# Substitutions in a nanobody against a type IV secretion system protein

The target was a type IV secretion system protein from Klebsiella pneumoniae.

Its sequence: KDIQLEQTDEIQNQVSQALGEINSLSNRVALAKDSKESQDLANSIQLKSVMLNTLTTQWEMSVKAADKREKVLEAERVKQWNQQQLNAPTADLNNL

The starting nanobody: EVQLVESGGGLVQAGGSLRLSCVASGITISDNIMAWYRQPPGNERDWVATIIRSMLYYADSVKGRFTVSRDNAKNTLYLQMNSLEPEDTATYYCWDITNNIWGQGTLVTVSS

Modelled complex:
């Protein structure tokens, strides 16, 4: 219970950090001066997106394994997660 | 051929609402990291919102007014924009971050 809440906060922080890195890389792609630099940056974005998908998939599987009433509780957890994003400060990628 | 096509932009009065659509073809977006960005006239492209699986993230300037969602059956990403302000005027782009594919954009103009 408390451990699960701590894992959720940690995953949210990791996701926010990875999204910030992807945003920074995308801004650098827009400023890339040759096709090699552009491709290297795009490859980095792809790598981070794969890592991010893996992280979020593992988190969702961990949540489902902890609660077998998946349909009801998953909906409640998603609602709480999204409400937390609306009510708490998160890194605004436009201010990094 | 793989592409993302945005639609739903147009002219709207401040306080109004629009729903943008981003239809994907040639790829399936259901498990992808998808984002909305916007480029105000004469300015740099700004991040608006991101959806990862069921998790939603928003820029501070749009929190509580915009909602990102997707419909996997229609292979479509949405941006519901409410309480629009003149500062929301921009070309809105969808970005499939997983596949690194951008749409061509749809123009939203919010008049006072």
């Amino acid at each position: 219970k408390d451990i699960q809440l701590e894992q959720t906060d940690e995953i949210q922080n990791q996701v926010s950090q990875a999204l910030g890195e992807i945003n920074s890389l995308s801004n650098r792609v827009a400023l890339a001066k040759d096709s090699k630099e552009s491709q290297d940056l795009a490859n980095s974005i792809q790598l981070k997106s794969v890592m991010l998908n893996t992280l979020t998939t593992q988190w969702e599987m961990s949540v489902k394994a902890a609660d077998k009433r998946e349909k009801v509780l998953e909906a409640e957890r998603v609602k709480q997660w999204n409400q937390q994003q609306l009510n708490a400060p998160t890194a605004d990628l436009n201010n990094l | 051929e793989v592409q993302l096509v945005e639609s739903g932009g147009g002219l709207v009065q401040a306080g109004g609402s629009l729903r943008l659509s981003c239809v994907a073809s040639g790829i399936t977006i259901s498990d992808n990291i998808m984002a909305w960005y916007r480029q105000p006239p004469g300015n740099e492209r700004d991040w608006v919102a991101t959806i990862i699986r069921s998790m939603l993230y928003y820029a501070d300037s749009v929190k509580g007014r915009f909602t990102v969602s997707r419909d996997n059956a229609k292979n479509t990403l949405y941006l519901q924009m409410n309480s629009l302000e003149p500062e929301d005027t921009a070309t809105y782009y969808c970005w499939d971050i997983t596949n690194n594919i951008w749409g061509q954009g749809t123009l939203v103009t919010v008049s006072s």

Every structure and effect described here came from computer prediction, not measurement.

Trial 1. We began with I33V+R53A+A59E. The binder's I33, in CDR1, lay against target S49 and L52. In CDR2, R53 touched target T56, hydrogen-bonded to T57 and formed a salt bridge with E60, while binder A59 grazed target D92 and N94. The variant was predicted to bind far more weakly than the start, which remained the running best. It could not be placed reliably on the target. Losing the salt bridge may have mattered, but the three effects could not be separated.

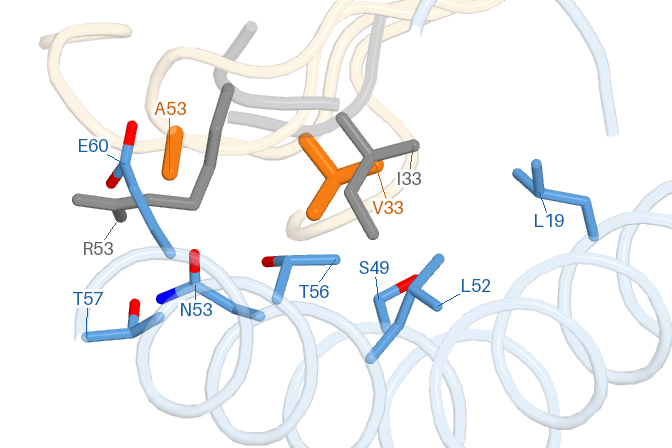
R53A and I33V near target S49, L52, T56 and E60, with old side chains in gray, new ones in orange and target residues in blue. Here and below, any dashes link polar atoms that lie close in one sampled model; the description keeps to bonds found in a majority of the models.

Trial 2. R53F changed only the arginine that met target T56, T57 and E60. This was expected to hurt, and no dependable binding arrangement emerged. Phenylalanine offers bulk without charge or hydrogen bonding, so this polar patch probably needed more than something to fill the space.

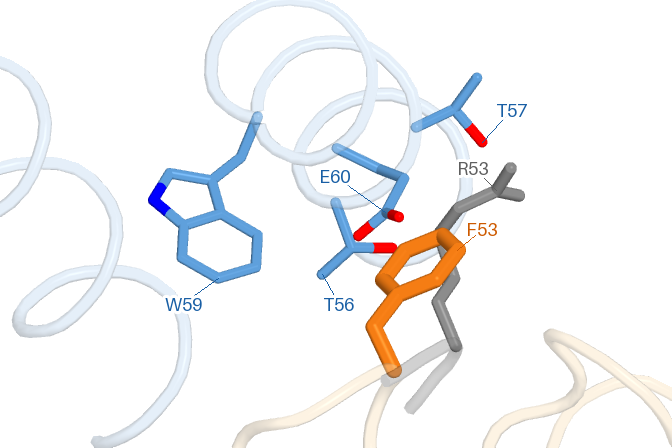
R53F beside target T56, T57, W59 and E60.

Trial 3. Next came M55R, at a CDR2 methionine that only brushed target T56 and N82. Predicted binding was about the same, and the substitution was not kept. The arginine hydrogen-bonded to target Q12 and leaned on W59, while the binder's framework W47 lost its contacts with target D92, L93 and N94. Gains and losses may have cancelled.

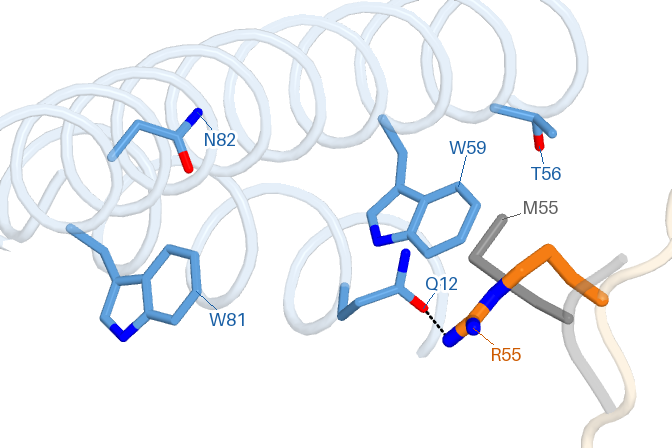
M55R with target Q12, T56, W59 and N82.

Trial 4. Y57D replaced a CDR2 tyrosine that rested against target V15, L19 and W81. The modelled interface deteriorated, and the nanobody's position became uncertain. A short, charged aspartate was probably a poor cover for those hydrophobic side chains, since burying a charge means stripping away its water.

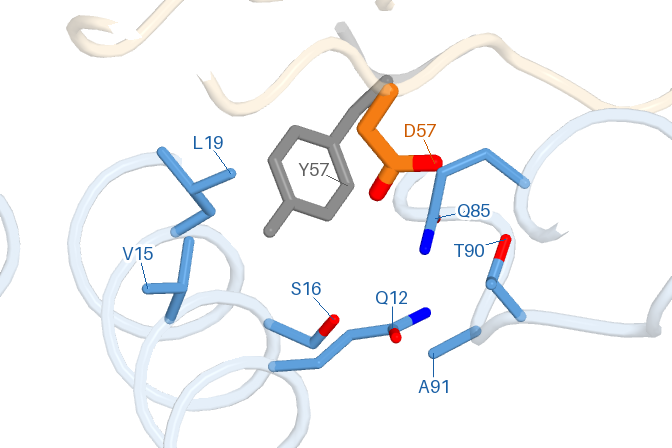
Y57D, laid onto the earlier design's pose, near target Q12, V15, S16 and L19.

Trial 5. R53N+Y57F+N99Y altered the arginine paired with target E60, the tyrosine over target V15, L19 and W81, and a CDR3 asparagine with no lasting contact. Predicted binding hardly changed, so the start remained the running best. The nanobody did shift, however. Its new N53 hydrogen-bonded to target T56 and T57, its S54 bonded to target E60, and its F57 met target Q7, Q12 and V15. Binder W47 moved from target D92 and L93 to L19, and binder Y37 lost its hydrogen bond to target N23. One set of contacts apparently made up for another.

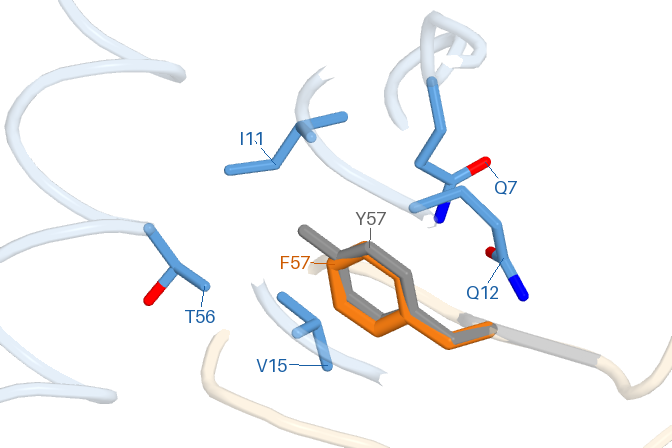
Y57F near target Q7, Q12 and V15, with the old binder laid onto the new pose.

Trial 6. R53N was then tried alone, at the arginine facing target T56, T57 and E60. It was predicted to bind more weakly, with no convincing placement. Asparagine is polar, but lacks arginine's reach and charge. Its tolerance in the previous trial therefore seemed to depend on one or both accompanying substitutions.

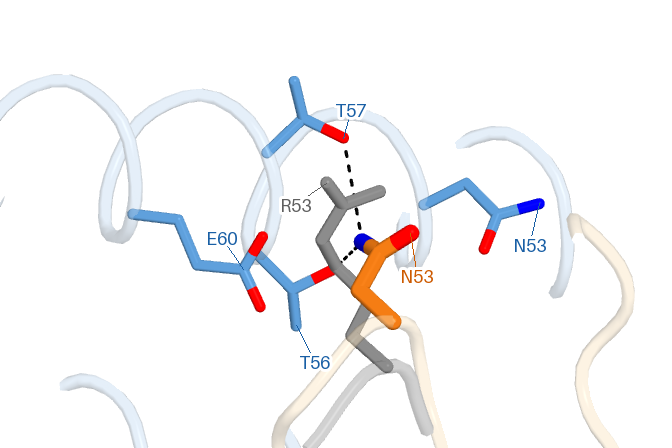
Binder R53N facing target N53, T56, T57 and E60.

Trial 7. T28I+D31N+L56K spanned two loops. In CDR1, T28 had no regular partner and D31 skimmed target N53; in CDR2, L56 touched target N82 and made a backbone hydrogen bond to it. The modelled interface improved, and all three substitutions entered the running best. Binder I28 and K56 made no lasting contact, and N31 still only skimmed target N53. Binder M55 settled against target W59, while binder W47 left target D92, L93 and N94. These contacts did not clearly explain the gain, and no single substitution could claim it.

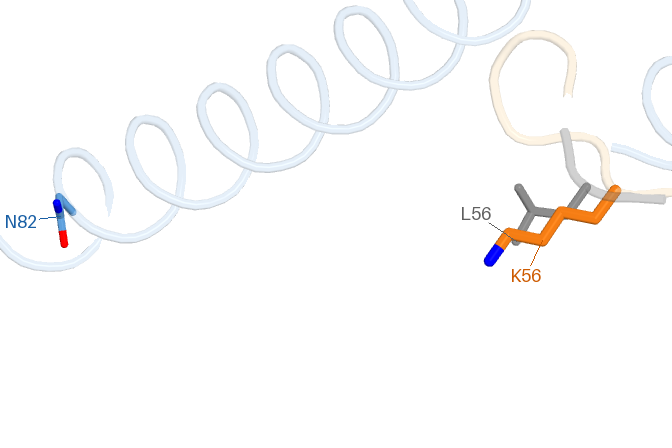
L56K shown with target N82.

Trial 8. N100Y changed a CDR3 asparagine that scarcely reached target A42. The variant was predicted to bind more tightly and became the running best. The tyrosine lay across target A42, I45 and Q46. Its ring probably covered a stretch of helix surface that the smaller asparagine had left exposed.

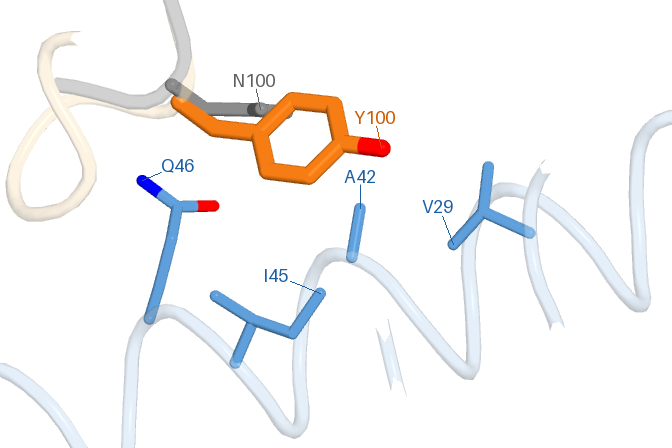
N100Y beside target V29, A42, I45 and Q46.

Trial 9. Also in CDR3, W95V replaced the tryptophan that sat against target I22, S26 and I45. The modelled interface deteriorated sharply, leaving no trustworthy picture of the complex. A small, branched valine presumably could not span these residues as the broad indole ring had.

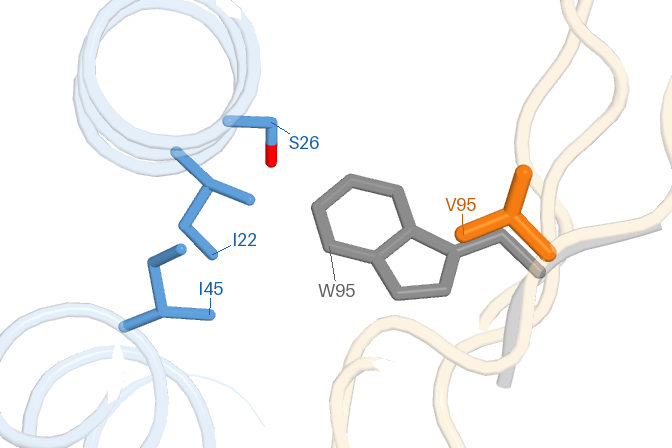
W95V among target I22, S26 and I45.

Trial 10. Y100W exchanged the tyrosine on target A42, I45 and Q46 for another aromatic residue. This was expected to hurt a great deal. The tryptophan kept target A42 and I45 and reached V29, but gave up Q46, and binder W95 lost its contact with target I45. The larger ring may have disturbed its neighbor's fit, and it also lacked tyrosine's hydroxyl.

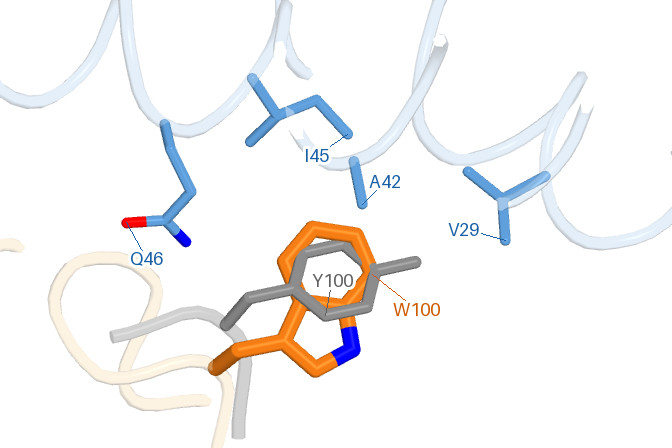
Y100W with target V29, A42, I45 and Q46.

Trial 11. T98N changed a CDR3 threonine that had a backbone hydrogen bond to target Q46 and a further hydrogen bond to target N53. The substitution was expected to help, and it was carried forward. Asparagine preserved both bonds and added one to target S49; elsewhere, binder M55 gained contact with target V15. An amide has separate donor and acceptor groups, which probably suited these neighboring polar residues.

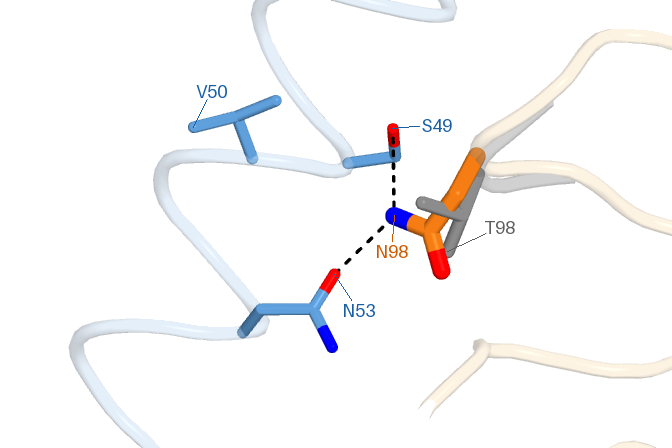
T98N near target S49, V50 and N53.

Trial 12. N31H+I52R+Y100H involved all three loops. Binder N31 by now made a backbone hydrogen bond to target N53, binder I52 rested on target L52 and T56, and binder Y100 covered target A42, I45 and Q46. The combination was predicted to bind much more weakly, and its placement was unresolved. Putting a charge against the target's leucine was one plausible cause, and shrinking the ring at position 100 was another.

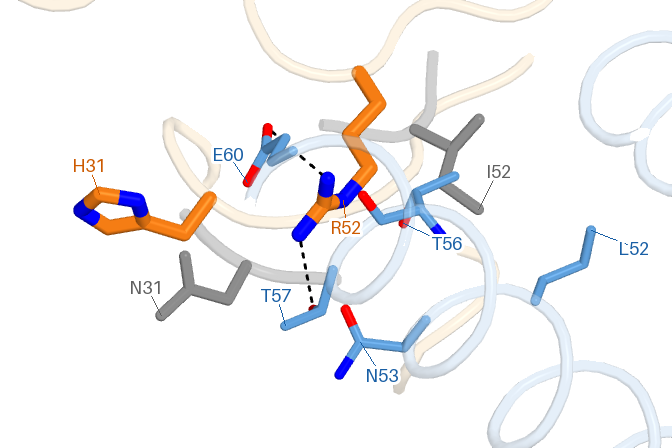
I52R and N31H near target L52, N53 and T56.

Trial 13. Y58G removed a CDR2 side chain that had touched target L86 at the start but had no stable partner in the running best. Predicted binding stayed level, and the tyrosine was retained. Glycine made no contact either. Binder Y57 gained packing against target Q12, while binder M55 left target V15. The ring at position 58 seemed to contribute little at this stage.

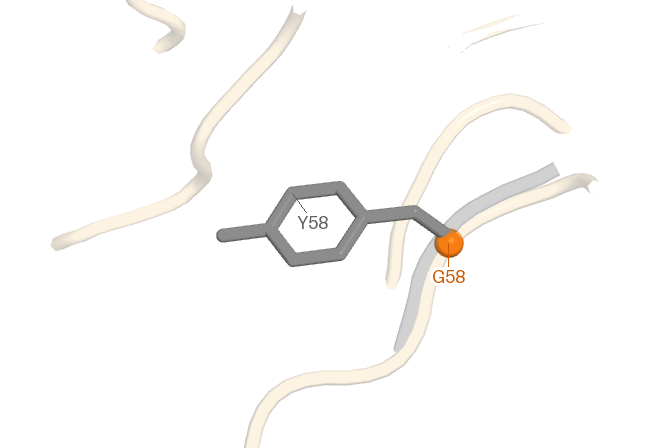
Y58G, with no target residue near enough to be drawn.

Trial 14. N31K replaced the CDR1 asparagine whose backbone bonded to target N53. The modelled interface was about as good as before, and the running best stood. Lysine kept the bond, as one might expect of an interaction made through the main chain. Binder M55 again lost target V15, apparently at little cost.

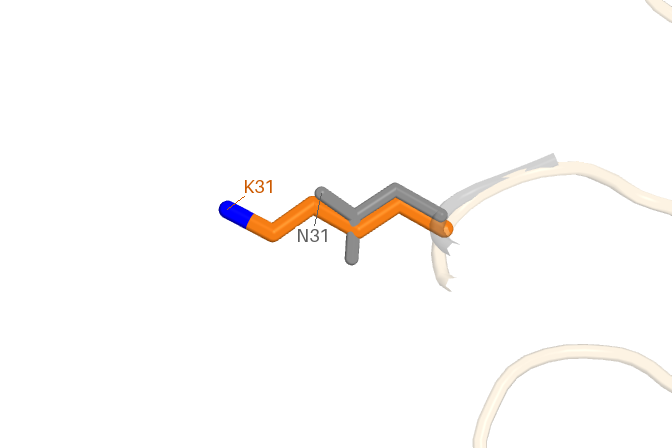
N31K, with no target residue within drawing distance.

Trial 15. I33T+T50K+Y57W came next. Binder I33 touched target S49, L52 and N53, and CDR2's T50 touched target L19. Binder Y57 covered target V15 and L19 and hydrogen-bonded to Q12. The variant was predicted to bind far more weakly. Yet its T33 hydrogen-bonded to target S49 and N53, its K50 bonded to target N23 and the L19 backbone, and its W57 lay on target V15, S16 and L19. CDR3 even gained contacts with target S49. The contacts alone did not explain the drop, though the new bonds may not have repaid the cost of burying polar groups and losing contact with target L52.

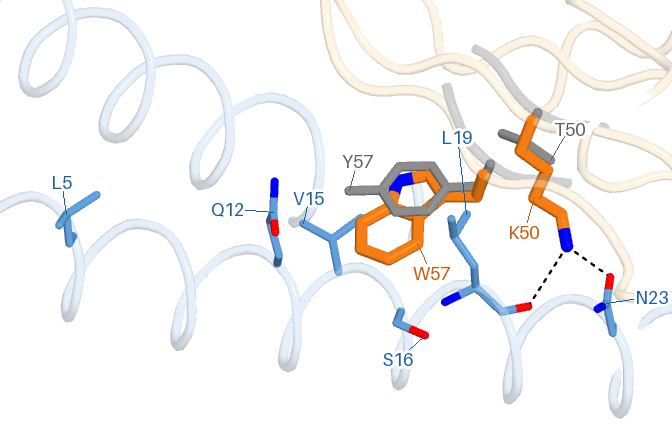
Y57W and T50K beside target Q12, V15, S16, L19 and N23.

Trial 16. I97Y changed the CDR3 isoleucine that nestled against target I22. The modelled interface deteriorated severely, and the nanobody had no well-defined position. Tyrosine is longer, flatter and polar at its tip, so it may not have fitted a space suited to a compact hydrophobic group.

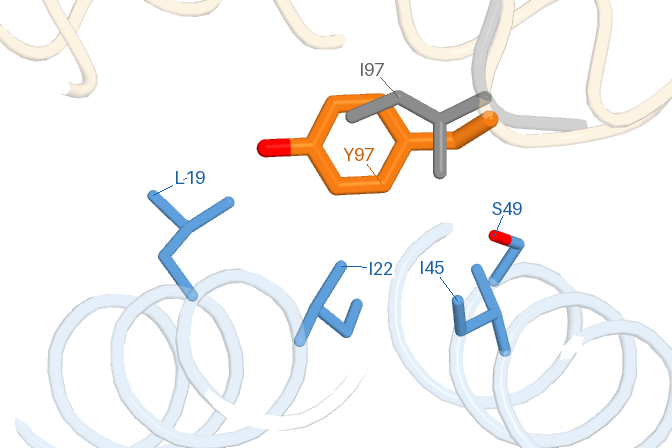
I97Y among target L19, I22, I45 and S49.

Trial 17. N99T replaced a CDR3 asparagine in only glancing contact with target Q46. It was expected to hurt badly, and no reliable complex emerged. So faint a contact did not account for the loss. A beta-branched threonine might have distorted the loop, whereas tyrosine, tolerated here within the fifth trial's combination, has no such branch.

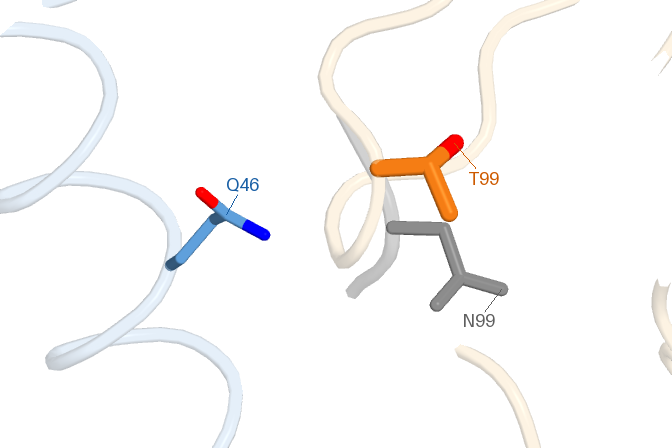
N99T near target Q46, with the variant laid onto the earlier design's pose.

Trial 18. I33V+I52L+R53Y altered the isoleucine on target S49, L52 and N53, the isoleucine on target L52 and T56, and the arginine paired with target E60. Much weaker binding was predicted, with the orientation left in doubt. The result agreed with earlier losses on replacing binder R53, although reshaping both isoleucines around the target's leucine could also have contributed.

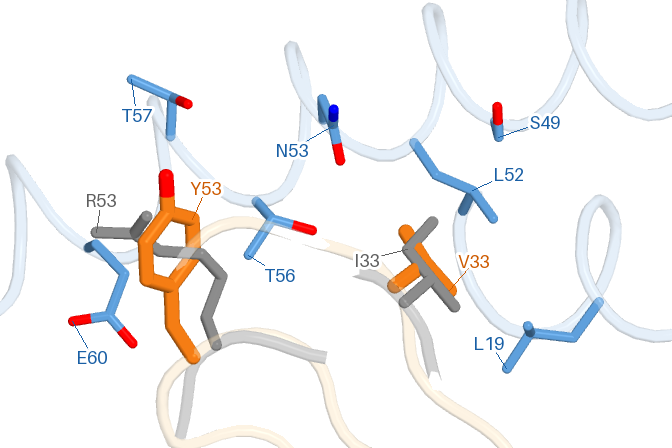
I33V and R53Y with target S49, L52, N53, T56 and E60.

Trial 19. In I52V+Y57R+Y100F, binder I52 had touched target L52 and T56, binder Y57 had met target Q12, V15 and L19, and binder Y100 had covered target A42, I45 and Q46. The modelled interface deteriorated greatly. Valine kept only target T56. Arginine bonded to target S16 and the Q12 backbone and touched L19, but not V15. Phenylalanine traded target Q46 for V29, as tryptophan had. Binder N31 and N98 also lost their bonds to target N53, and binder M55 left target T56. Several losses probably added up.

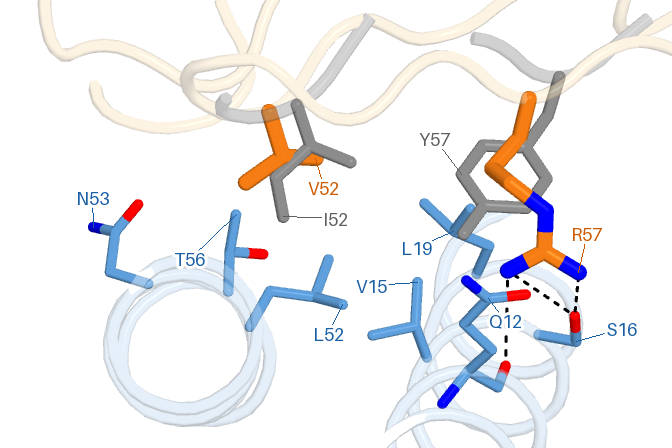
Y57R and I52V near target Q12, V15, S16, L19, L52 and T56.

The overall best was therefore the design from trial 11, carrying T28I+D31N+L56K+T98N+N100Y. It was predicted to bind far more tightly than the start, although confidence in its modelled interface was only moderate.

Its sequence: EVQLVESGGGLVQAGGSLRLSCVASGIIISNNIMAWYRQPPGNERDWVATIIRSMKYYADSVKGRFTVSRDNAKNTLYLQMNSLEPEDTATYYCWDINNYIWGQGTLVTVSS

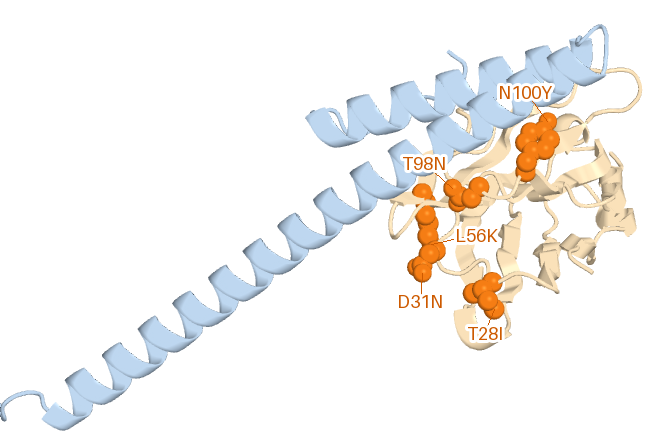
The final complex, with the target in pale blue, the binder in pale orange and side chains that differ from the start as orange spheres.

So what did this target want? Along its helices, the predictions favored well-fitted hydrophobic side chains beside specific polar partners. In CDR3, that meant a broad W95 over target I22, S26 and I45, a compact I97 against target I22, and Y100 across target A42, I45 and Q46. Between them, binder N98 hydrogen-bonded to target Q46, S49 and N53. N100Y and T98N were the only individually isolated gains.

In the other loops, the predictions favored keeping I33 and I52 around target L52, a positive R53 opposite target E60, and an aromatic Y57 over target V15 and L19. Binder T50, M55 and framework Y37 added contacts with target L19, W59 and N23, respectively, while binder positions 31 and 58 tolerated the single substitutions tried.

The predictions argued against shrinking binder W95, enlarging I97 or Y100, replacing R53 alone with a neutral residue, or putting threonine at position 99. Every variant with a charge at binder position 50, 52 or 57 also fared worse, though mostly in combinations. Added hydrogen bonds looked most favorable when the surrounding hydrophobic fit was preserved.